Scientist: What surface does the binder cover on this target, a chorismate--pyruvate lyase family protein from Commensalibacter?

Colleague: A stretch of helix, neighboring strands and several loops, where hydrophobic side chains lie among polar groups. All structures and binding effects here are computed estimates, untested by experiment.

Scientist: The target sequence is MDSCLFNWQKCHRLQKQLSELEIDWLFGEGSLTQRLTLLSNHHFSLAVLSEKETYLREDEYVYLNIASSRKERVREVVLKGHNEPWVYARSVIIPDDKTSDTLIDIGQKPLGAILFTSNHFQRSELEAASYPIHLMPSLYRYDNLWARRSCFTSHQQKILVQEIFLPQFWSQTK

The starting design, a 66-residue minibinder, is GREKLIEILEELFEYVDSEPDAISEFYNEHAEEVTDKEDQDILELAFIVVNMGSKKLMKSILEALQ

Modelled complex:
Amino acid sequence: MDSCLFNWQKCHRLQKQLSELEIDWLFGEGSLTQRLTLLSNHHFSLAVLSEKETYLREDEYVYLNIASSRKERVREVVLKGHNEPWVYARSVIIPDDKTSDTLIDIGQKPLGAILFTSNHFQRSELEAASYPIHLMPSLYRYDNLWARRSCFTSHQQKILVQEIFLPQFWSQTK
Amino acid sequence: GREKLIEILEELFEYVDSEPDAISEFYNEHAEEVTDKEDQDILELAFIVVNMGSKKLMKSILEALQ
Repeated sequence: MDSCLFNWQKCHRLQKQLSELEIDWLFGEGSLTQRLTLLSNHHFSLAVLSEKETYLREDEYVYLNIASSRKERVREVVLKGHNEPWVYARSVIIPDDKTSDTLIDIGQKPLGAILFTSNHFQRSELEAASYPIHLMPSLYRYDNLWARRSCFTSHQQKILVQEIFLPQFWSQTK
Repeated sequence: GREKLIEILEELFEYVDSEPDAISEFYNEHAEEVTDKEDQDILELAFIVVNMGSKKLMKSILEALQ
């Protein structure tokens, strides 16, 4: 299955394989969207490619630590600078399983009152991998693609974000 | 700091049902206003959530910050 095609690795494992520029973008902290907006001189835009509930890849199920029999909401977009495709992004949305507003639950407080501060919304350490060409949308299939992933977590909610940098992006950073 | 992020997110919430171009224009106008790295992570999450049209998740983000 597709999980055998991924070798997601942390920064220290890739420092000798990748340029400083590649490391900076694949492992840079903060908002990629903000960085792309600045790089595009505020000509950032996006196009939605698809959104549907579907089965995930094995590497996604393992990373999210969820049952492989579940369909999840998957959204695919292309992030653009100056109307050129820079990043293909694939996001997986795992909603919270619990109802937060139960007024009678013994020993449980309404989850809507629980703080989703930066201390309770956590972003996992970034990982990067070479991304298989056959998993790319047909319009954006190129050799030698690098992707990064991270997961935003709060209570039971998880949002996996995978960002695949396209050749047009790398041409802009040179 | 955090107060600027909350102001931006409250405005962004009104874009949940908007077309991607309108959301992008809002982001192009306001993205530089958030400079703290932790706040930037929250803004990134909110951008993803708004583009997915999830009012429930966006409310959860706003409630967590207040």

How do they meet?

Colleague: The binder's second helix runs along target Q34, H42, F44 and L46. In its third helix, E44 hydrogen-bonds to target S31 and T33, D41 forms a salt bridge with target R123, and L45, F47, I48 and M52 supply hydrophobic contacts. Its fourth helix rests against target F116 and F121.

Scientist: What does E32D do?

Colleague: Computed binding goes up, and this becomes the working design. In the binder's second helix, glutamate touches target L38 and H42 and hydrogen-bonds to the histidine; the shorter aspartate only touches H42. Elsewhere, binder K37 and D41 gain contact with target E29 and R123, while S60 and A64 leave target F116. These exchanges don't clearly explain the gain.

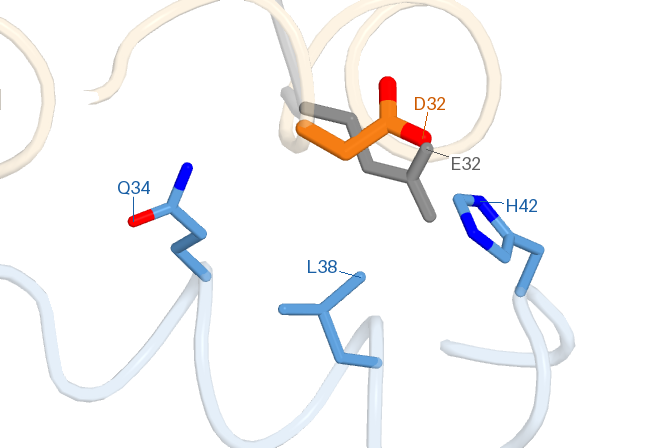
E32D near target Q34, L38 and H42, with the old side chain gray, the new one orange and target residues blue. In every panel, a dashed line is a polar contact in that particular model; a bond that most other predictions lack is treated as absent in the text.

Scientist: And D21E+E38R+D41Q on that background?

Colleague: It is far less likely to bind, by the model, with no reliable placement on the target. Binder D21 and E38 have no lasting contacts to lose, while D41Q removes the charge paired with target R123. Any of the three could contribute.

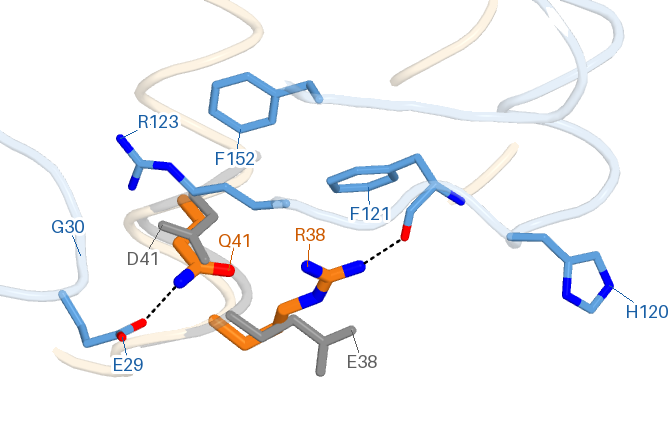
D41Q and E38R near target E29, F121 and R123.

Scientist: How does A31Y+D32M+S60G fare?

Colleague: Computed binding falls sharply, and the arrangement becomes uncertain. In the working design, binder A31 touches target T37 and bonds through its backbone to Q34, D32 meets target H42, and S60 hydrogen-bonds to target Q157. Tyrosine might crowd that site and glycine might loosen the fourth helix, but neither is tested alone.

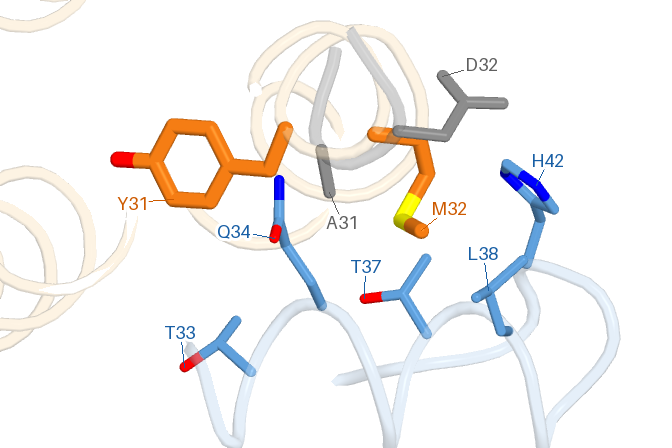
A31Y and D32M near target Q34, T37, L38 and H42.

Scientist: What about D21E by itself?

Colleague: Computed binding goes down. Neither acid at this second-helix position holds a contact with the target, and binder I42 gains one with target F121. The contacts leave the decline unexplained.

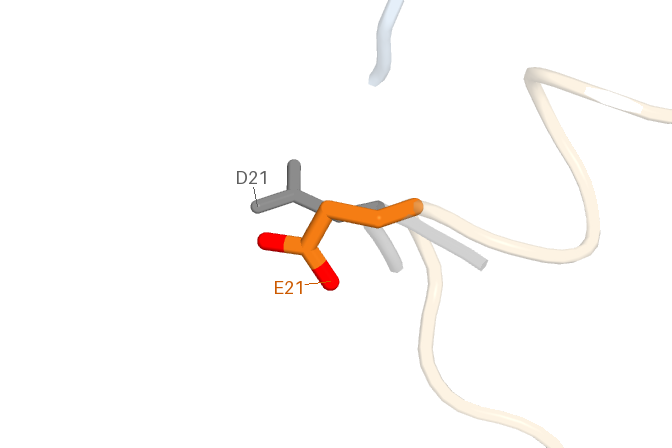
D21E, with no target residue close enough to draw.

Scientist: Where does R2F+S24D+V34Q lead?

Colleague: To lower computed binding. Binder position 2 stays clear of the target. S24 hydrogen-bonds to the backbone of target L46, whereas aspartate just touches S45. The loop mutation V34Q loses a backbone bond to target Q34. The binder also moves, and its Y27 gives up bonds to target S31 and Q34, so the cost may be spread out.

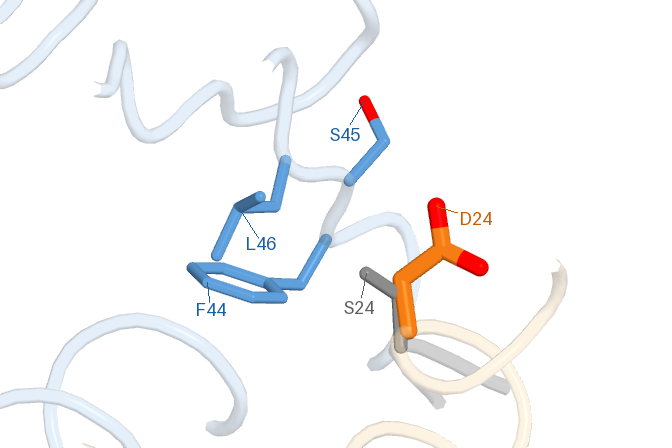
S24D beside target F44, S45 and L46.

Scientist: Suppose we take A31Y+E44Q.

Colleague: The model makes binding much less likely and finds no dependable docking. Binder E44 bonds to target S31 and T33 despite the like charge of target E163 nearby. Glutamine would ease that repulsion but could weaken the bonds. With A31Y present again, the causes can't be separated.

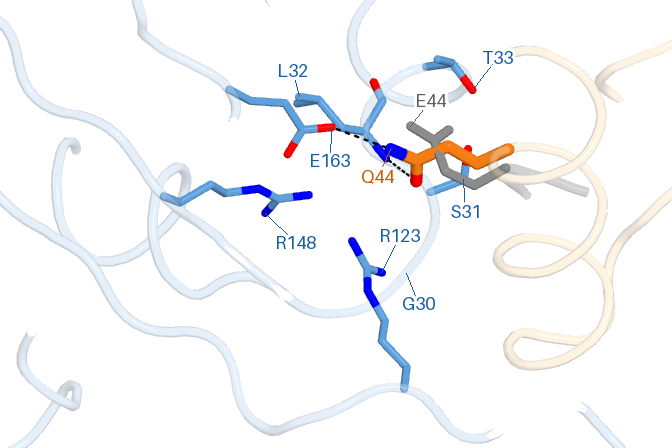
E44Q near target S31, T33 and E163.

Scientist: What happens with P20E?

Colleague: Computed binding drops. The proline in the binder's second helix only grazes target L46 and V48; glutamate contacts both, plus A47, and bonds to the V48 backbone. However, binder Y27 loses its bonds to target S31 and Q34. The local gain may come at the expense of the fit farther along the helix.

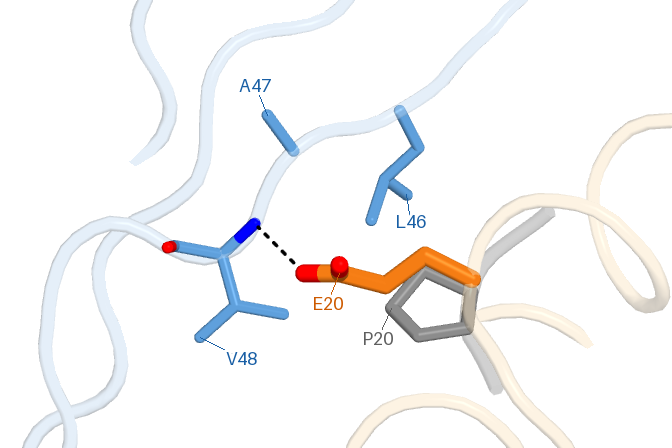
P20E beside target L46, A47 and V48.

Scientist: And E63K?

Colleague: This candidate is less likely to bind, by the model. Neither side chain at this fourth-helix position engages the target steadily. Binder D32 and A64 gain contact with target L38 and F121, respectively, which offers no explanation for the loss.

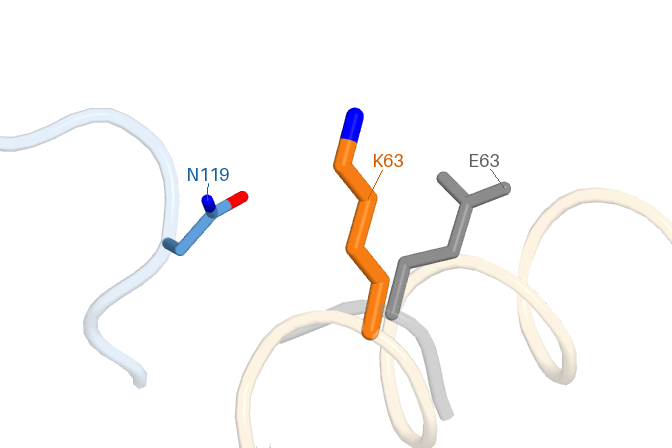
E63K near target N119.

Scientist: How about D32R+F47W?

Colleague: Down goes computed binding. Arginine reaches target L38 as well as H42, and tryptophan, in the binder's third helix, keeps phenylalanine's partners, target T33, F44 and L46. Binder Y27 and A31 lose target T37, while N28 picks it up. The added bulk may disturb the seating, though either mutation could be responsible.

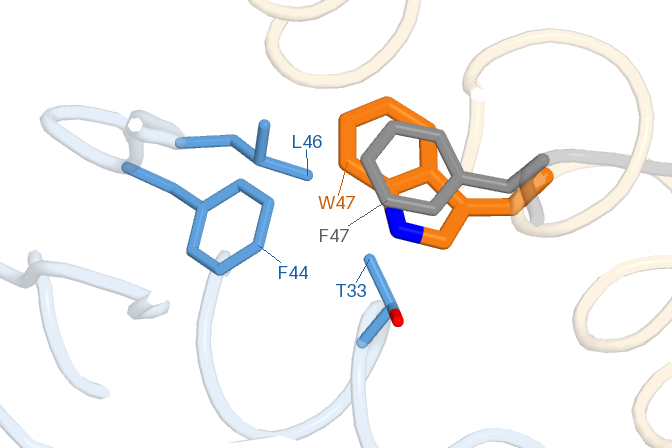
F47W against target T33, F44 and L46.

Scientist: What does K56A bring?

Colleague: A decrease in computed binding. Neither residue at this fourth-helix position has a persistent target partner, yet the binder repositions. Its K37, D41 and E44 lose close contact with target E29, R123 and T33, respectively, suggesting an indirect effect.

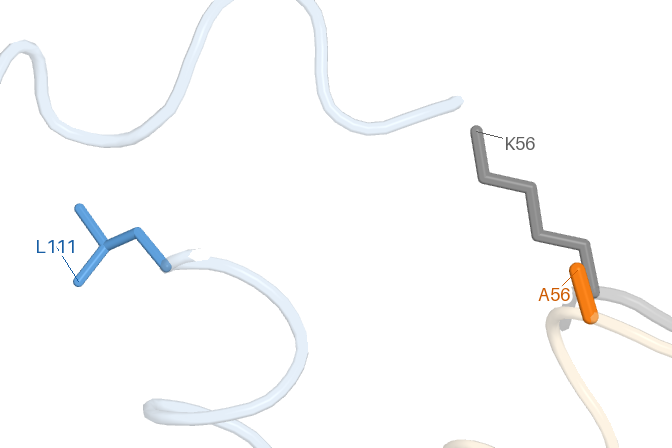
K56A near target L111.

Scientist: And E44R+N51V?

Colleague: Computed binding drops steeply, leaving no trustworthy complex. Arginine might complement target E163, but it replaces the binder's carboxylate that bonds to target S31 and T33. Binder N51 touches target L46 and bonds through its backbone to R75, and valine is less comfortable in a helix. Either change could matter.

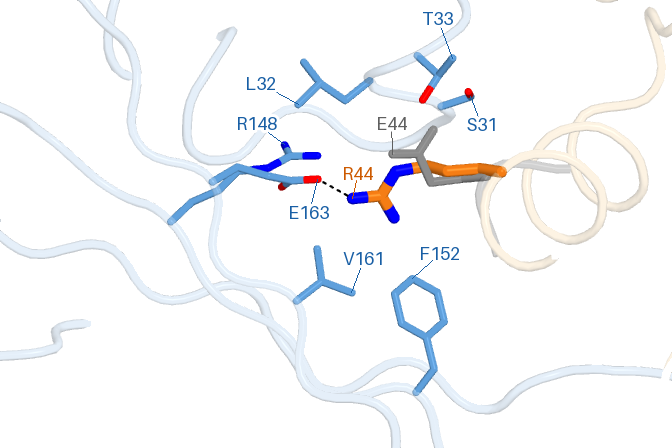
E44R near target S31, T33 and E163.

Scientist: What comes of Q40I+F47W?

Colleague: The model rates it less likely to bind. Isoleucine, in the binder's third helix, stays against target S31 and Q34, but loses contact with G30 and cannot make glutamine's hydrogen bond to Q34. Tryptophan again keeps the same partners, while binder I61 leaves target F121. The missing bond is a plausible cost, though F47W shares the suspicion.

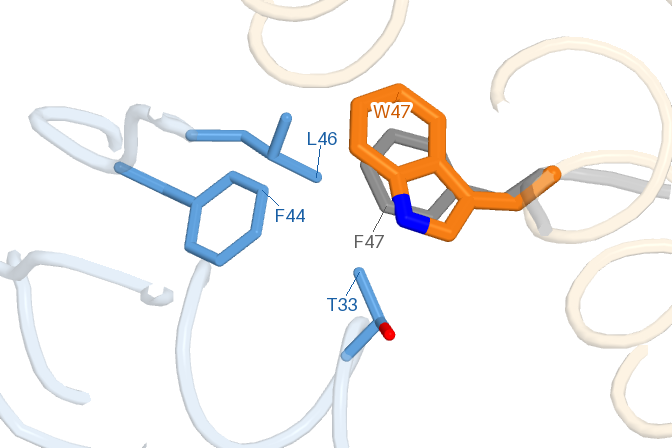
F47W alongside target T33, F44 and L46.

Scientist: What about D41Q+S60Q+E63K?

Colleague: Computed binding rises, and all three mutations join E32D in the working design. Binder Q41 gives up the salt bridge but still touches target R123 and adds G30. Q60 bonds to target Q157 as serine does, and K63 has no regular partner. Since E63K alone lowers computed binding, the benefit probably comes from the others or from the combination. The salt bridge appears dispensable here.

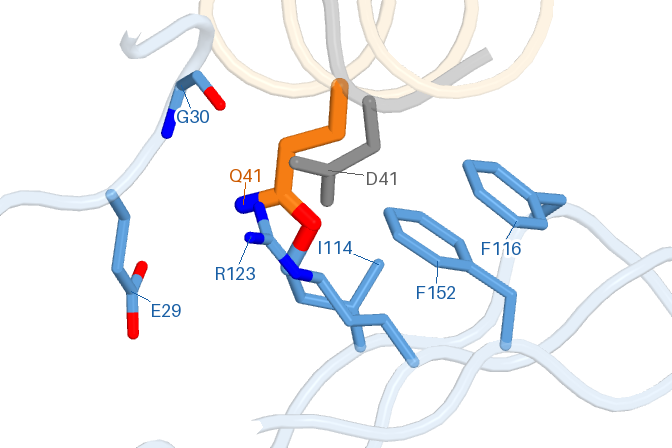
D41Q near target G30, F116 and R123.

Scientist: How does I48Y do on that design?

Colleague: It is much less likely to bind, by the model. Isoleucine, in the binder's third helix, rests on target V161. Tyrosine keeps that contact, reaches A89 and hydrogen-bonds to E163, while binder M52 loses contact with target R73. Perhaps fitting a large ring and burying polar groups costs more than the new bond returns.

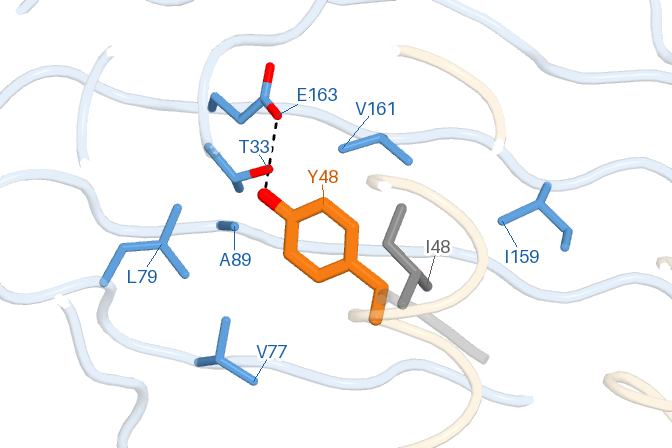
I48Y among target A89, V161 and E163.

Scientist: And K37P+E38R?

Colleague: Computed binding plunges, and the binder's position becomes unreliable. Binder K37 only brushes target E29 and G30, and E38 has no stable partner. Proline could disturb the start of the third helix, or the charge reversal could be unfavorable. Both candidates containing E38R fare badly, but neither isolates it.

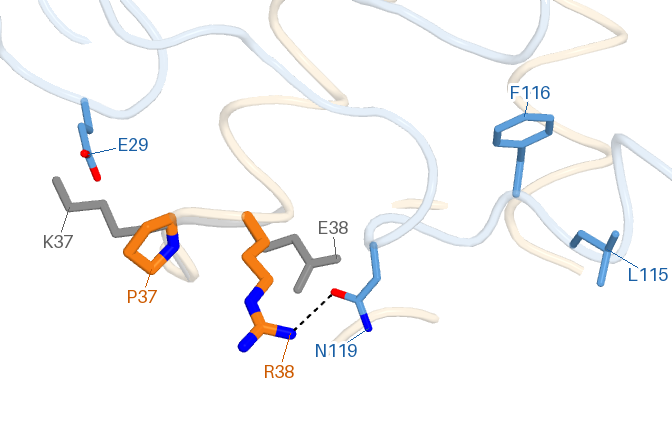
K37P and E38R near target E29, F116 and N119.

Scientist: What does S24T+L43F do?

Colleague: Computed binding goes up substantially, and both mutations are kept. Threonine retains serine's contacts with target F44 and S45 and adds L46, plausibly helped by its extra methyl group. Binder position 43 makes no consistent target contact before or after, though phenylalanine might brace the binder's own helices. Binder P20 gains target L46, I48 gains F152, and E44 bonds to the backbone of target L32, while M52 loses its side-chain fit against R73. Neither mutation can claim the gain alone.

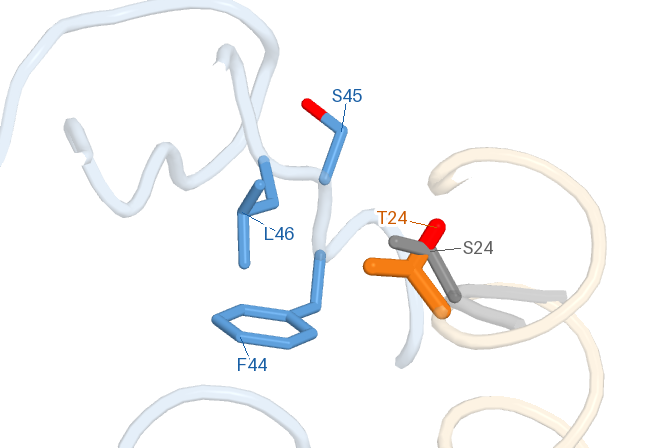
S24T against target F44, S45 and L46.

Scientist: Which design is best overall?

Colleague: That last candidate, carrying S24T+E32D+D41Q+L43F+S60Q+E63K. It has a confidently modeled interface and far higher computed binding than the start.

Its sequence is GREKLIEILEELFEYVDSEPDAITEFYNEHADEVTDKEDQQIFELAFIVVNMGSKKLMKQILKALQ

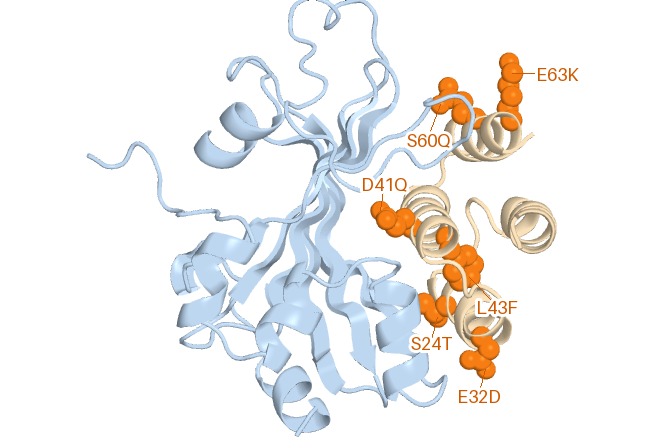
The final complex, with the target pale blue, the binder pale orange and side chains that differ from the start as orange spheres.

Scientist: So what does this target want from a binder?

Colleague: The predictions favor hydrophobic side chains that fit without crowding: binder F47 against target T33, F44 and L46, L45 and I48 against F152, M52 against I93, and I61 against F121. Along the second helix they favor compact residues, with P20 and T24 by target L46, A31 by T37 and L38, and aspartate at 32.

The polar contacts to keep are binder E44 with target S31 and T33, Q40 with target Q34, and N28 with the backbone of target H42 and F44. Binder position 41 can be neutral.

The predictions argue against tyrosine at binder 48, glutamate at 20 or 21, and alanine at 56. Larger rings at 31 or 47, replacements for E44, and E38R are suspect, though seen only in combinations. Extra contacts alone are a poor guide: the model seems to favor those that leave the rest of the interface well seated.